The target was a MaoC family dehydratase from Alphaproteobacteria.

Target sequence: MELRSDVPKIWNYAAFEEGQDLGTSMLSIDDAKLRLWAAIFDRPYCAAKRQPSNSLLISVMMEAYLFVAQPRPPGNIHAGQKLHLSGRAPRMDEALIVTTRVTKKEERKGRKWLTFESRIVSGGDALLTGEILTIWAE

Its site combined an exposed strand edge with a largely hydrophobic helical surface. The binder was a 64-residue minibinder with one strand and two helices.

Starting sequence: MSGPVDAEVDFPESDRDAESRDVPVYYSLRAQAALRAGGDPERRRELDEELDRAFRRYLARRRR

Predicted complex (target, then binder):
Amino acid sequence: MELRSDVPKIWNYAAFEEGQDLGTSMLSIDDAKLRLWAAIFDRPYCAAKRQPSNSLLISVMMEAYLFVAQPRPPGNIHAGQKLHLSGRAPRMDEALIVTTRVTKKEERKGRKWLTFESRIVSGGDALLTGEILTIWAE
Amino acid sequence: MSGPVDAEVDFPESDRDAESRDVPVYYSLRAQAALRAGGDPERRRELDEELDRAFRRYLARRRR
């Protein structure tokens, strides 16, 4: 038995629809992410001081955004982001539910604009809502 | 540190086509610079440069 799939072979501009729900991911801020952040800033990782920063929520948002709608054509441009952080601090290893959808699809001056929205929620608490502004290559 | 925060982050067109697990890191650093700058464009530029150097050092170490 085969289930009908609505997923395109490649997510080019034409494949997206305004308002489309692209999916939900369950992610977390774990030791690996903290070790990565420590390595980026050339600092030793300290297991006793595991306090995630808001920048790690943005990393979670981007990870979830890149996990959905794959594969994508090459050449897309990440033009910007609009971020709203509620001020609720993320905690280590909590389940972060990230939902991504298309909020705007507009062709302007020969450029193919797509705006995505990712929302991070944990235990009913909204932590971050991000708009991701892109220009699609094809 | 607590309370709602809004930020708007623009990325240069030269920051395209990153298709690696490093993409979330790169854009997170850029967004962090915007949040820390608090709307001051001179401070934003300084933080962008600092974080870009940190990211480039990280990439250089990873290739070993």
């Amino acid at each position: 038995m085969e289930l009908r799939s609505d997923v395109p072979k490649i997510w080019n501009y034409a494949a997206f629809e305004e308002g489309q729900d692209l999916g939900t991911s369950m992610l977390s801020i774990d030791d690996a992410k903290l070790r990565l952040w420590a390595a980026i800033f050339d600092r030793p990782y300290c297991a006793a001081k595991r306090q995630p920063s808001n920048s790690l929520l943005i990393s979670v948002m981007m990870e979830a955004y890149l996990f959905v709608a794959q594969p994508r054509p090459p050449g897309n441009i990440h033009a910007g982001q609009k971020l709203h952080l509620s001020g609720r601090a993320p905690r280590m290893d909590e389940a972060l539910i990230v939902t991504t959808r298309v909020t705007k699809k507009e062709e302007r001056k020969g450029r193919k604009w797509l705006t995505f929205e990712s929302r991070i929620v944990s235990g009913g608490d909204a932590l971050l809502t991000g708009e991701i502004l892109t220009i699609w290559a094809e | 540190m607590s309370g709602p925060v809004d930020a708007e982050v623009d990325f240069p067109e030269s920051d395209r086509d990153a298709e690696s697990r490093d993409v979330p890191v790169y854009y997170s650093l850029r967004a962090q610079a915007a949040l820390r700058a608090g709307g001051d464009p001179e401070r934003r530029r300084e933080l962008d440069e600092e974080l870009d150097r940190a990211f480039r050092r990280y990439l250089a170490r990873r290739r070993r």

Initially, the binder's strand paired with target Q81, L83 and L85. Its first helix lay across target W37, I58, M62 and L66, and its second reached target L36, I40 and F41. All structures and outcomes here are model predictions, plausible but unverified by experiment.

## Design 1

Logged P4A and A7V. Predicted affinity for the target: improved. Binder A4 settled against target S86, which proline had only grazed, while V7 kept the backbone hydrogen bond to target L83. Valine's preference for strands may have helped, though neither change was isolated. Both were kept in the incumbent, the best design so far.

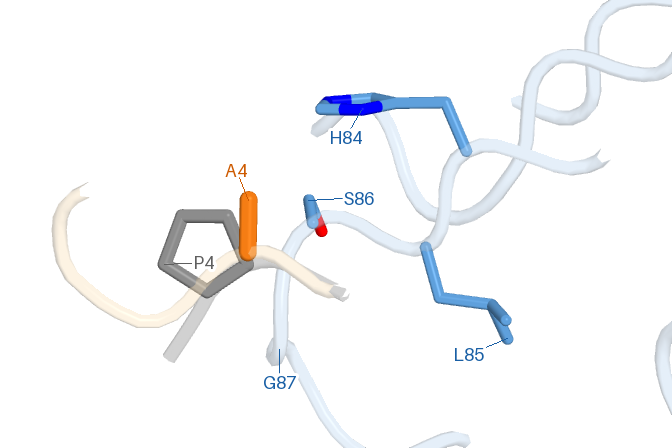
P4A beside target H84, L85, S86 and G87, with the old side chain gray, the new one orange and target residues blue. Throughout, dashed lines are the polar contacts of just the one model drawn; only those that persist from model to model count as bonds in the text.

## Design 2

Variant F11Y/E19D/V23A was annotated as affinity-enhancing in the model and became the incumbent. Binder E19 had simply rested against target R72; the shorter D19 formed a salt bridge with it, hydrogen-bonded to target N76 and touched L66. That loop anchoring was a plausible contributor, since binder Y11 kept phenylalanine's contacts and A23 largely withdrew from target L66.

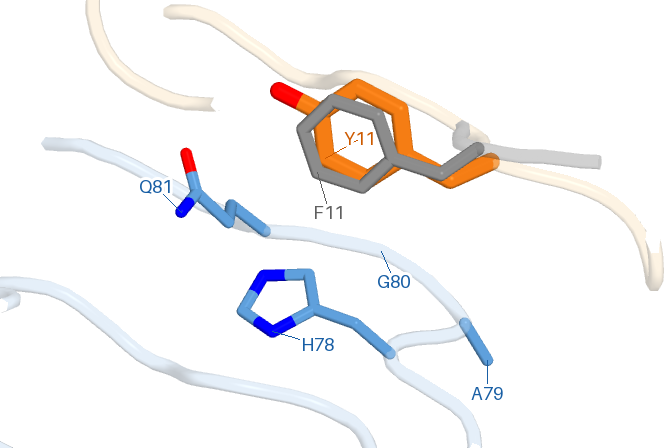
F11Y beside target H78, A79, G80 and Q81.

## Design 3

If tested, S28D with Y58L should come out far behind the incumbent. In the first helix, binder S28 had hydrogen-bonded to the backbone of target S55 and S59. Aspartate bonded to target W37 instead, but placing a charge against W37 and I58 was probably costly. Binder L58 retained tyrosine's contacts with target L36 and I40. Neither change was kept.

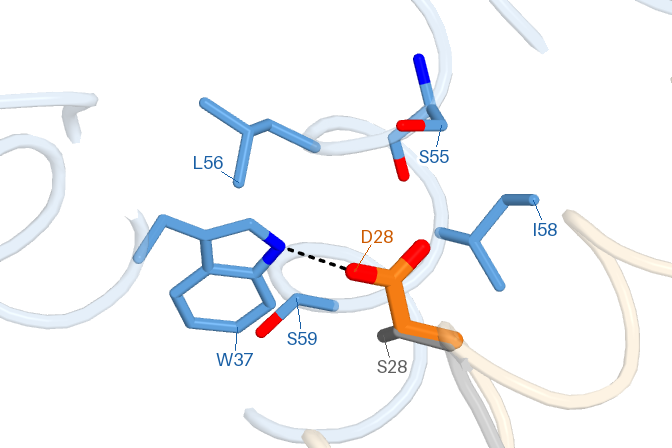
S28D among target W37, S55, I58 and S59.

## Design 4

Logged Y11H, D19M and V25W. Predicted affinity: sharply worsened, so the incumbent stood. Binder H11 lost contact with target Q81, and M19 gave up the polar bonds to target R72 and N76. Binder W25 spread beyond target W37 to neighbours including L36 and I40, but the wider contact did not rescue the design.

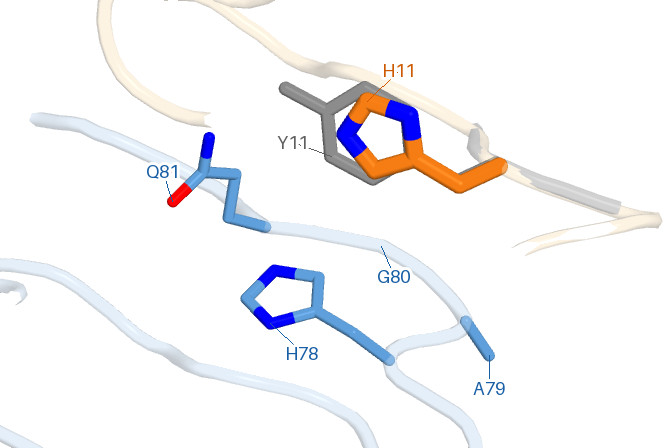
Y11H along target H78 to Q81.

## Design 5

Variant A4L/Y11F/A54E was predicted to be affinity-lowering and was dropped. Each new side chain kept its predecessor's contacts, leaving the cause unclear. Binder E54 did put a charge against target F41, and binder L51 lost touch with that ring.

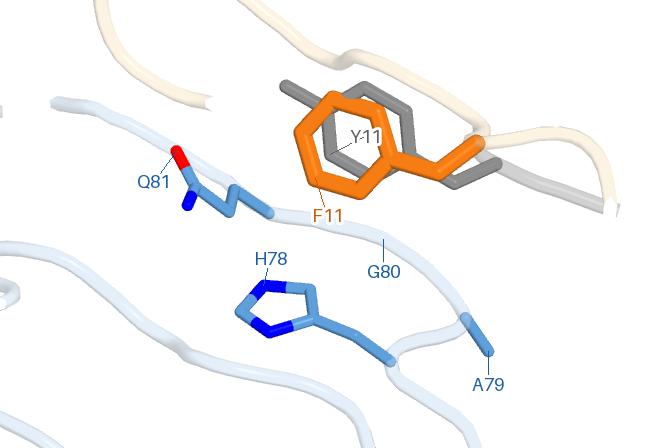
Y11F along target H78 to Q81.

## Design 6

If tested, E8Y with D10T and S28I should fall far behind the incumbent. Binder E8 had formed a salt bridge with target K82, D10 had made little contact, and S28 had nestled against target W37, I58 and S59. The new design could not be placed reliably, so crowding by isoleucine remained a guess. Nothing was carried forward.

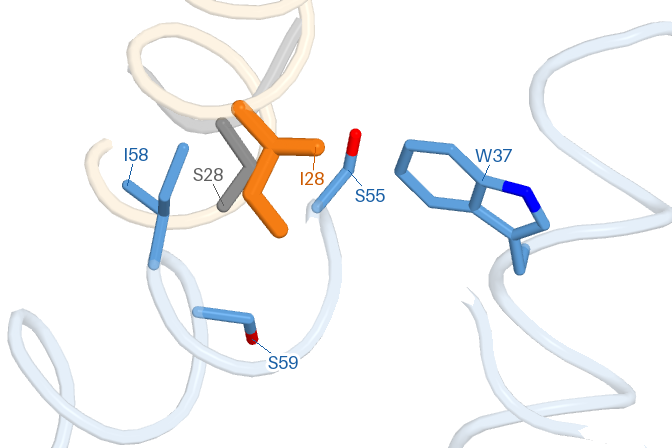
S28I with target W37, S55, I58 and S59.

## Design 7

Logged S28A. Predicted affinity: improved, giving a new incumbent. Alanine stayed against target W37, I58 and S59 without serine's hydrogen bonds. Alongside the aspartate and isoleucine designs, this suggested a pocket suited to a small, nonpolar side chain. The salt bridge from binder E8 to target K82 disappeared and was apparently dispensable.

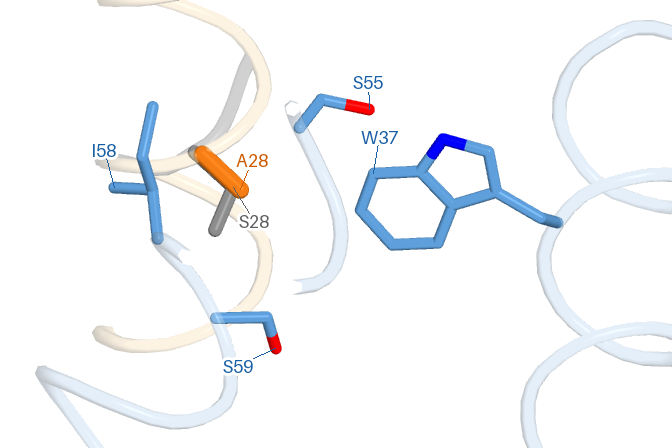
S28A among target W37, S55, I58 and S59.

## Design 8

Variant S20E was annotated as affinity-lowering in the model and was not kept. Serine had only brushed target L66, whereas glutamate hydrogen-bonded to target Q70. However, binder E13 lost its salt bridge to target R111, and binder E13 and A18 left target I77. The new bond may have come at the rest of the loop's expense.

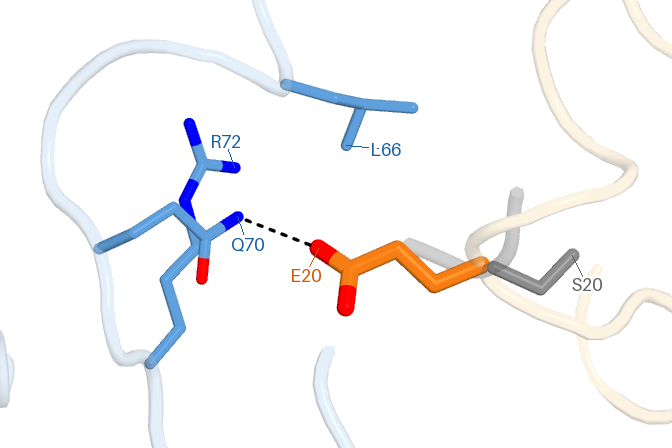
S20E near target L66, Q70 and R72.

## Design 9

If tested, A4P with Y11P and Q32E should come out ahead of the incumbent. Binder P4 still touched target S86. Binder P11 retained only contact with target A79, losing the backbone bond there, while binder R16 and A18 gained backbone bonds to target H78 and N76; proline may have redirected the loop. Binder E32 kept glutamine's hydrogen bond to target S55, added one to S53 and reached W37. All three changes were kept.

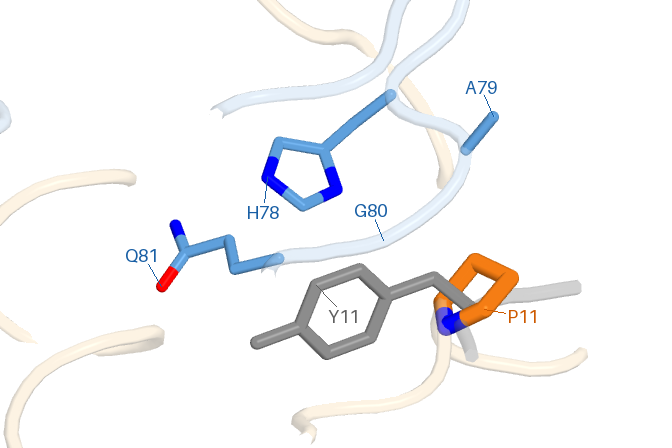
Y11P beside target H78 to Q81.

## Design 10

Logged V9I, Y27D and L51F. Predicted affinity: improved, and all were carried forward. The larger binder I9 touched target L83 as well as Q81. Binder D27 traded tyrosine's hydrogen bond to target H78 for one to Q81. Binder F51 met target F41, where leucine had lacked steady contact. Fuller hydrophobic packing plausibly helped, though credit could not be assigned.

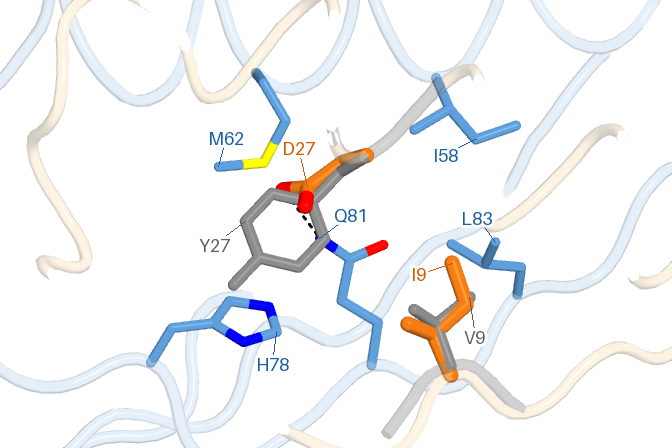
Y27D and V9I with target I58, M62, H78, Q81 and L83.

## Design 11

Variant S20E, now on this incumbent, was predicted to be affinity-lowering and was dropped. Unlike the barely engaged serine, glutamate leaned on target L66 and formed a salt bridge with R72. Yet binder R16 and A18 lost their backbone bonds to target H78 and N76, again suggesting a disturbed loop.

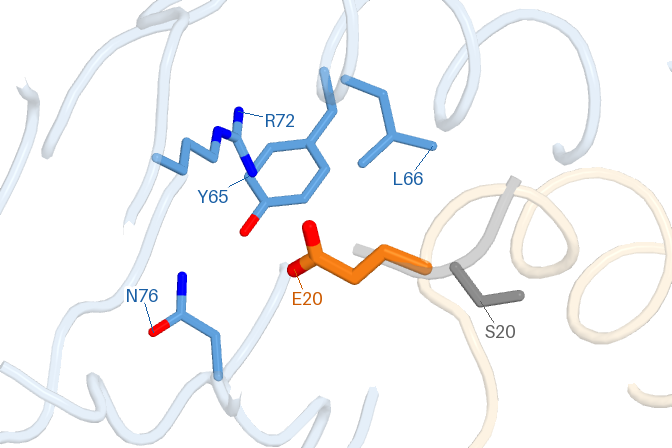
S20E near target Y65, L66, R72 and N76.

## Design 12

If tested, G3A with A23S and P24L should trail the incumbent by a wide margin. Binder positions 3 and 23 went from marginal contact to nothing steady. Binder P24 had fitted against target S59, M62, E63 and L66, while leucine held only M62 and L66, suggesting a poorer fit early in the helix. The incumbent stood.

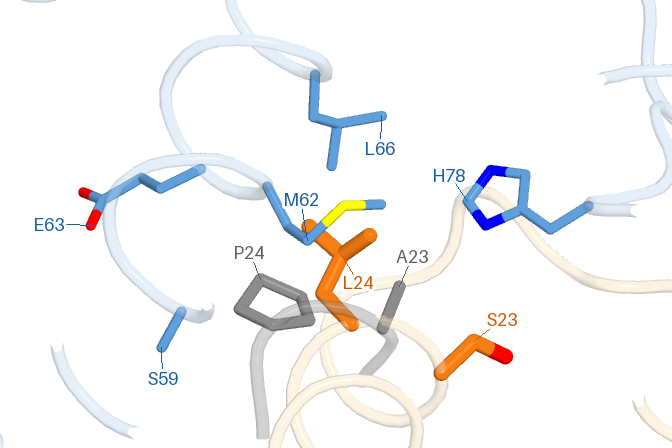
P24L and A23S with target S59, M62, E63, L66 and H78.

## Design 13

Logged P24A. Predicted affinity: worsened, so proline stayed. Of proline's partners, alanine retained only target M62. With both a larger and a smaller replacement shedding contacts, the ring's shape or rigidity seemed to matter.

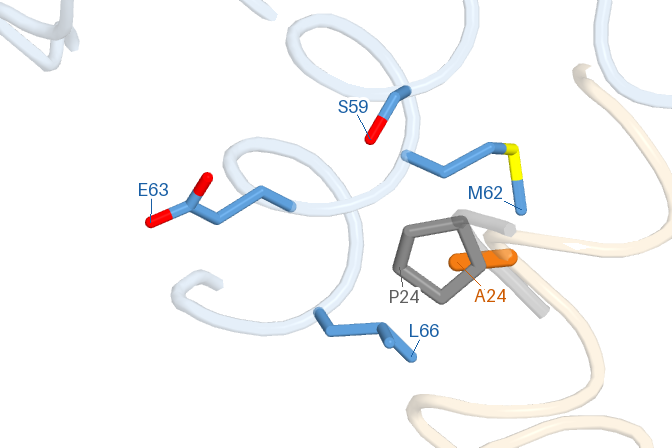
P24A beside target S59, M62, E63 and L66.

## Design 14

Variant A23M/D27Y was annotated as roughly affinity-preserving in the model, leaving the incumbent in place. Binder M23, like alanine, only skimmed target M62. Binder Y27 gained contact with target H78 but lost the hydrogen bond to Q81, perhaps an even trade. Binder R16 also lost its hydrogen bonds to target H78, without evident net cost.

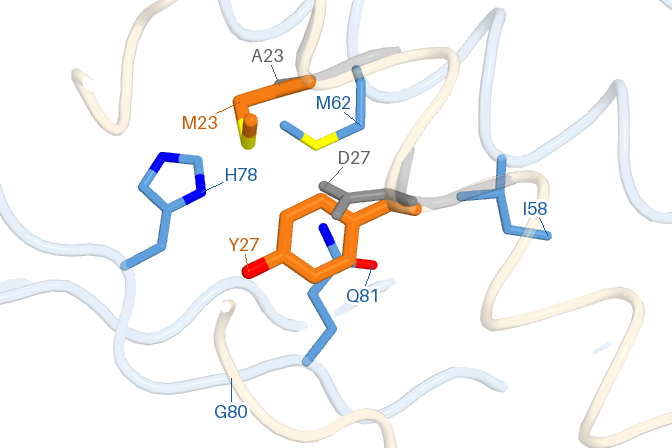
D27Y and A23M with target I58, M62, H78 and Q81.

## Design 15

If tested, L29R should come out far behind the incumbent. Binder L29 had covered target W37, I40 and F41, but arginine touched only F41. A charged side chain probably suited this hydrophobic patch poorly, and leucine stayed.

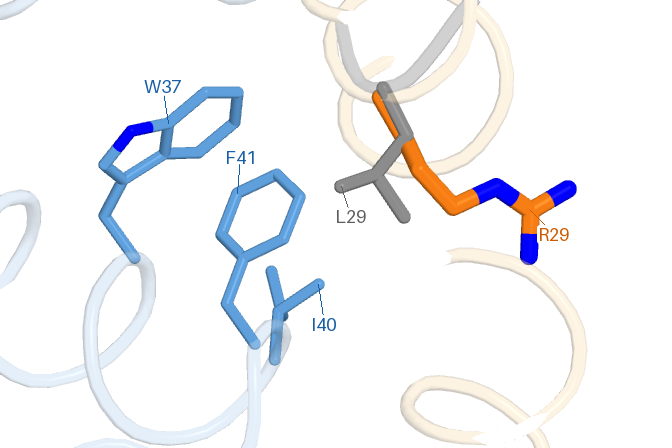
L29R beside target W37, I40 and F41.

## Design 16

Logged D19E, L29F and R61Y. Predicted affinity: greatly worsened, and none was kept. Binder E19 lost aspartate's bonds to target Y65, R72 and N76. Binder F29 kept leucine's partners, while Y61 exchanged a hydrogen bond to the backbone of target A39 for contact with L36. The lost loop anchor was a likely factor, but it was not isolated.

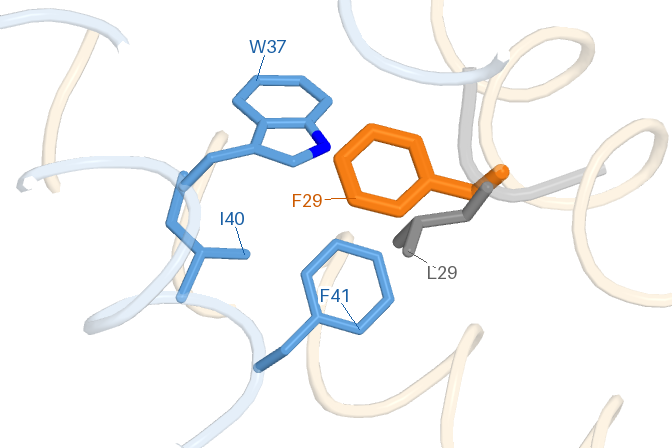
L29F beside target W37, I40 and F41.

## Final design and target preferences

Design 10 was the best overall, with far better predicted binding than the start and a confidently modelled interface. Its net changes were A7V, V9I, F11P, E19D, V23A, Y27D, S28A, Q32E and L51F.

Final sequence: MSGPVDVEIDPPESDRDADSRDAPVYDALRAEAALRAGGDPERRRELDEEFDRAFRRYLARRRR

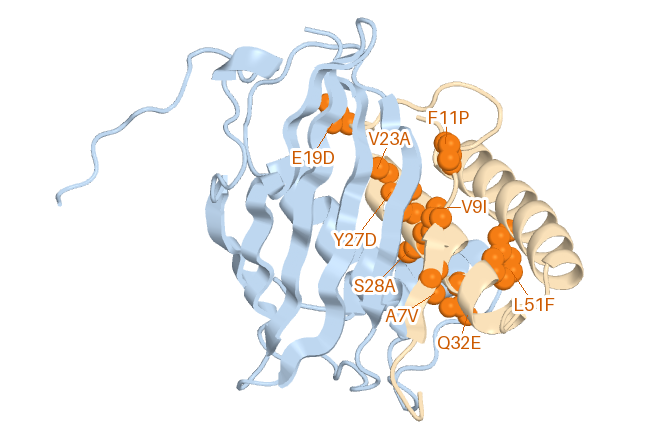
The final complex, with the target pale blue, the binder pale orange and side chains that differ from the start as orange spheres.

The predictions favored a binder strand with β-branched V5, V7 and I9 paired along target L85, L83 and Q81. In the following loop they favored a short acid, D19, against target Y65, R72 and N76. Binder P11, E32 bonded to target S53 and S55, and aromatic F51 against target F41 also featured. Changes at these positions were only ever made in combination. Binder position 27 appeared to accept aspartate or tyrosine.

The clearest preferences, backed by single changes, lay in the binder's first helix: proline at 24 against target M62 and L66, a small nonpolar alanine at 28 against target W37 and S59, and hydrophobic leucine at 29 over target W37, I40 and F41. The predictions argued against glutamate at binder position 20, replacing P24, arginine at 29 and, less directly, charge or bulk at 28.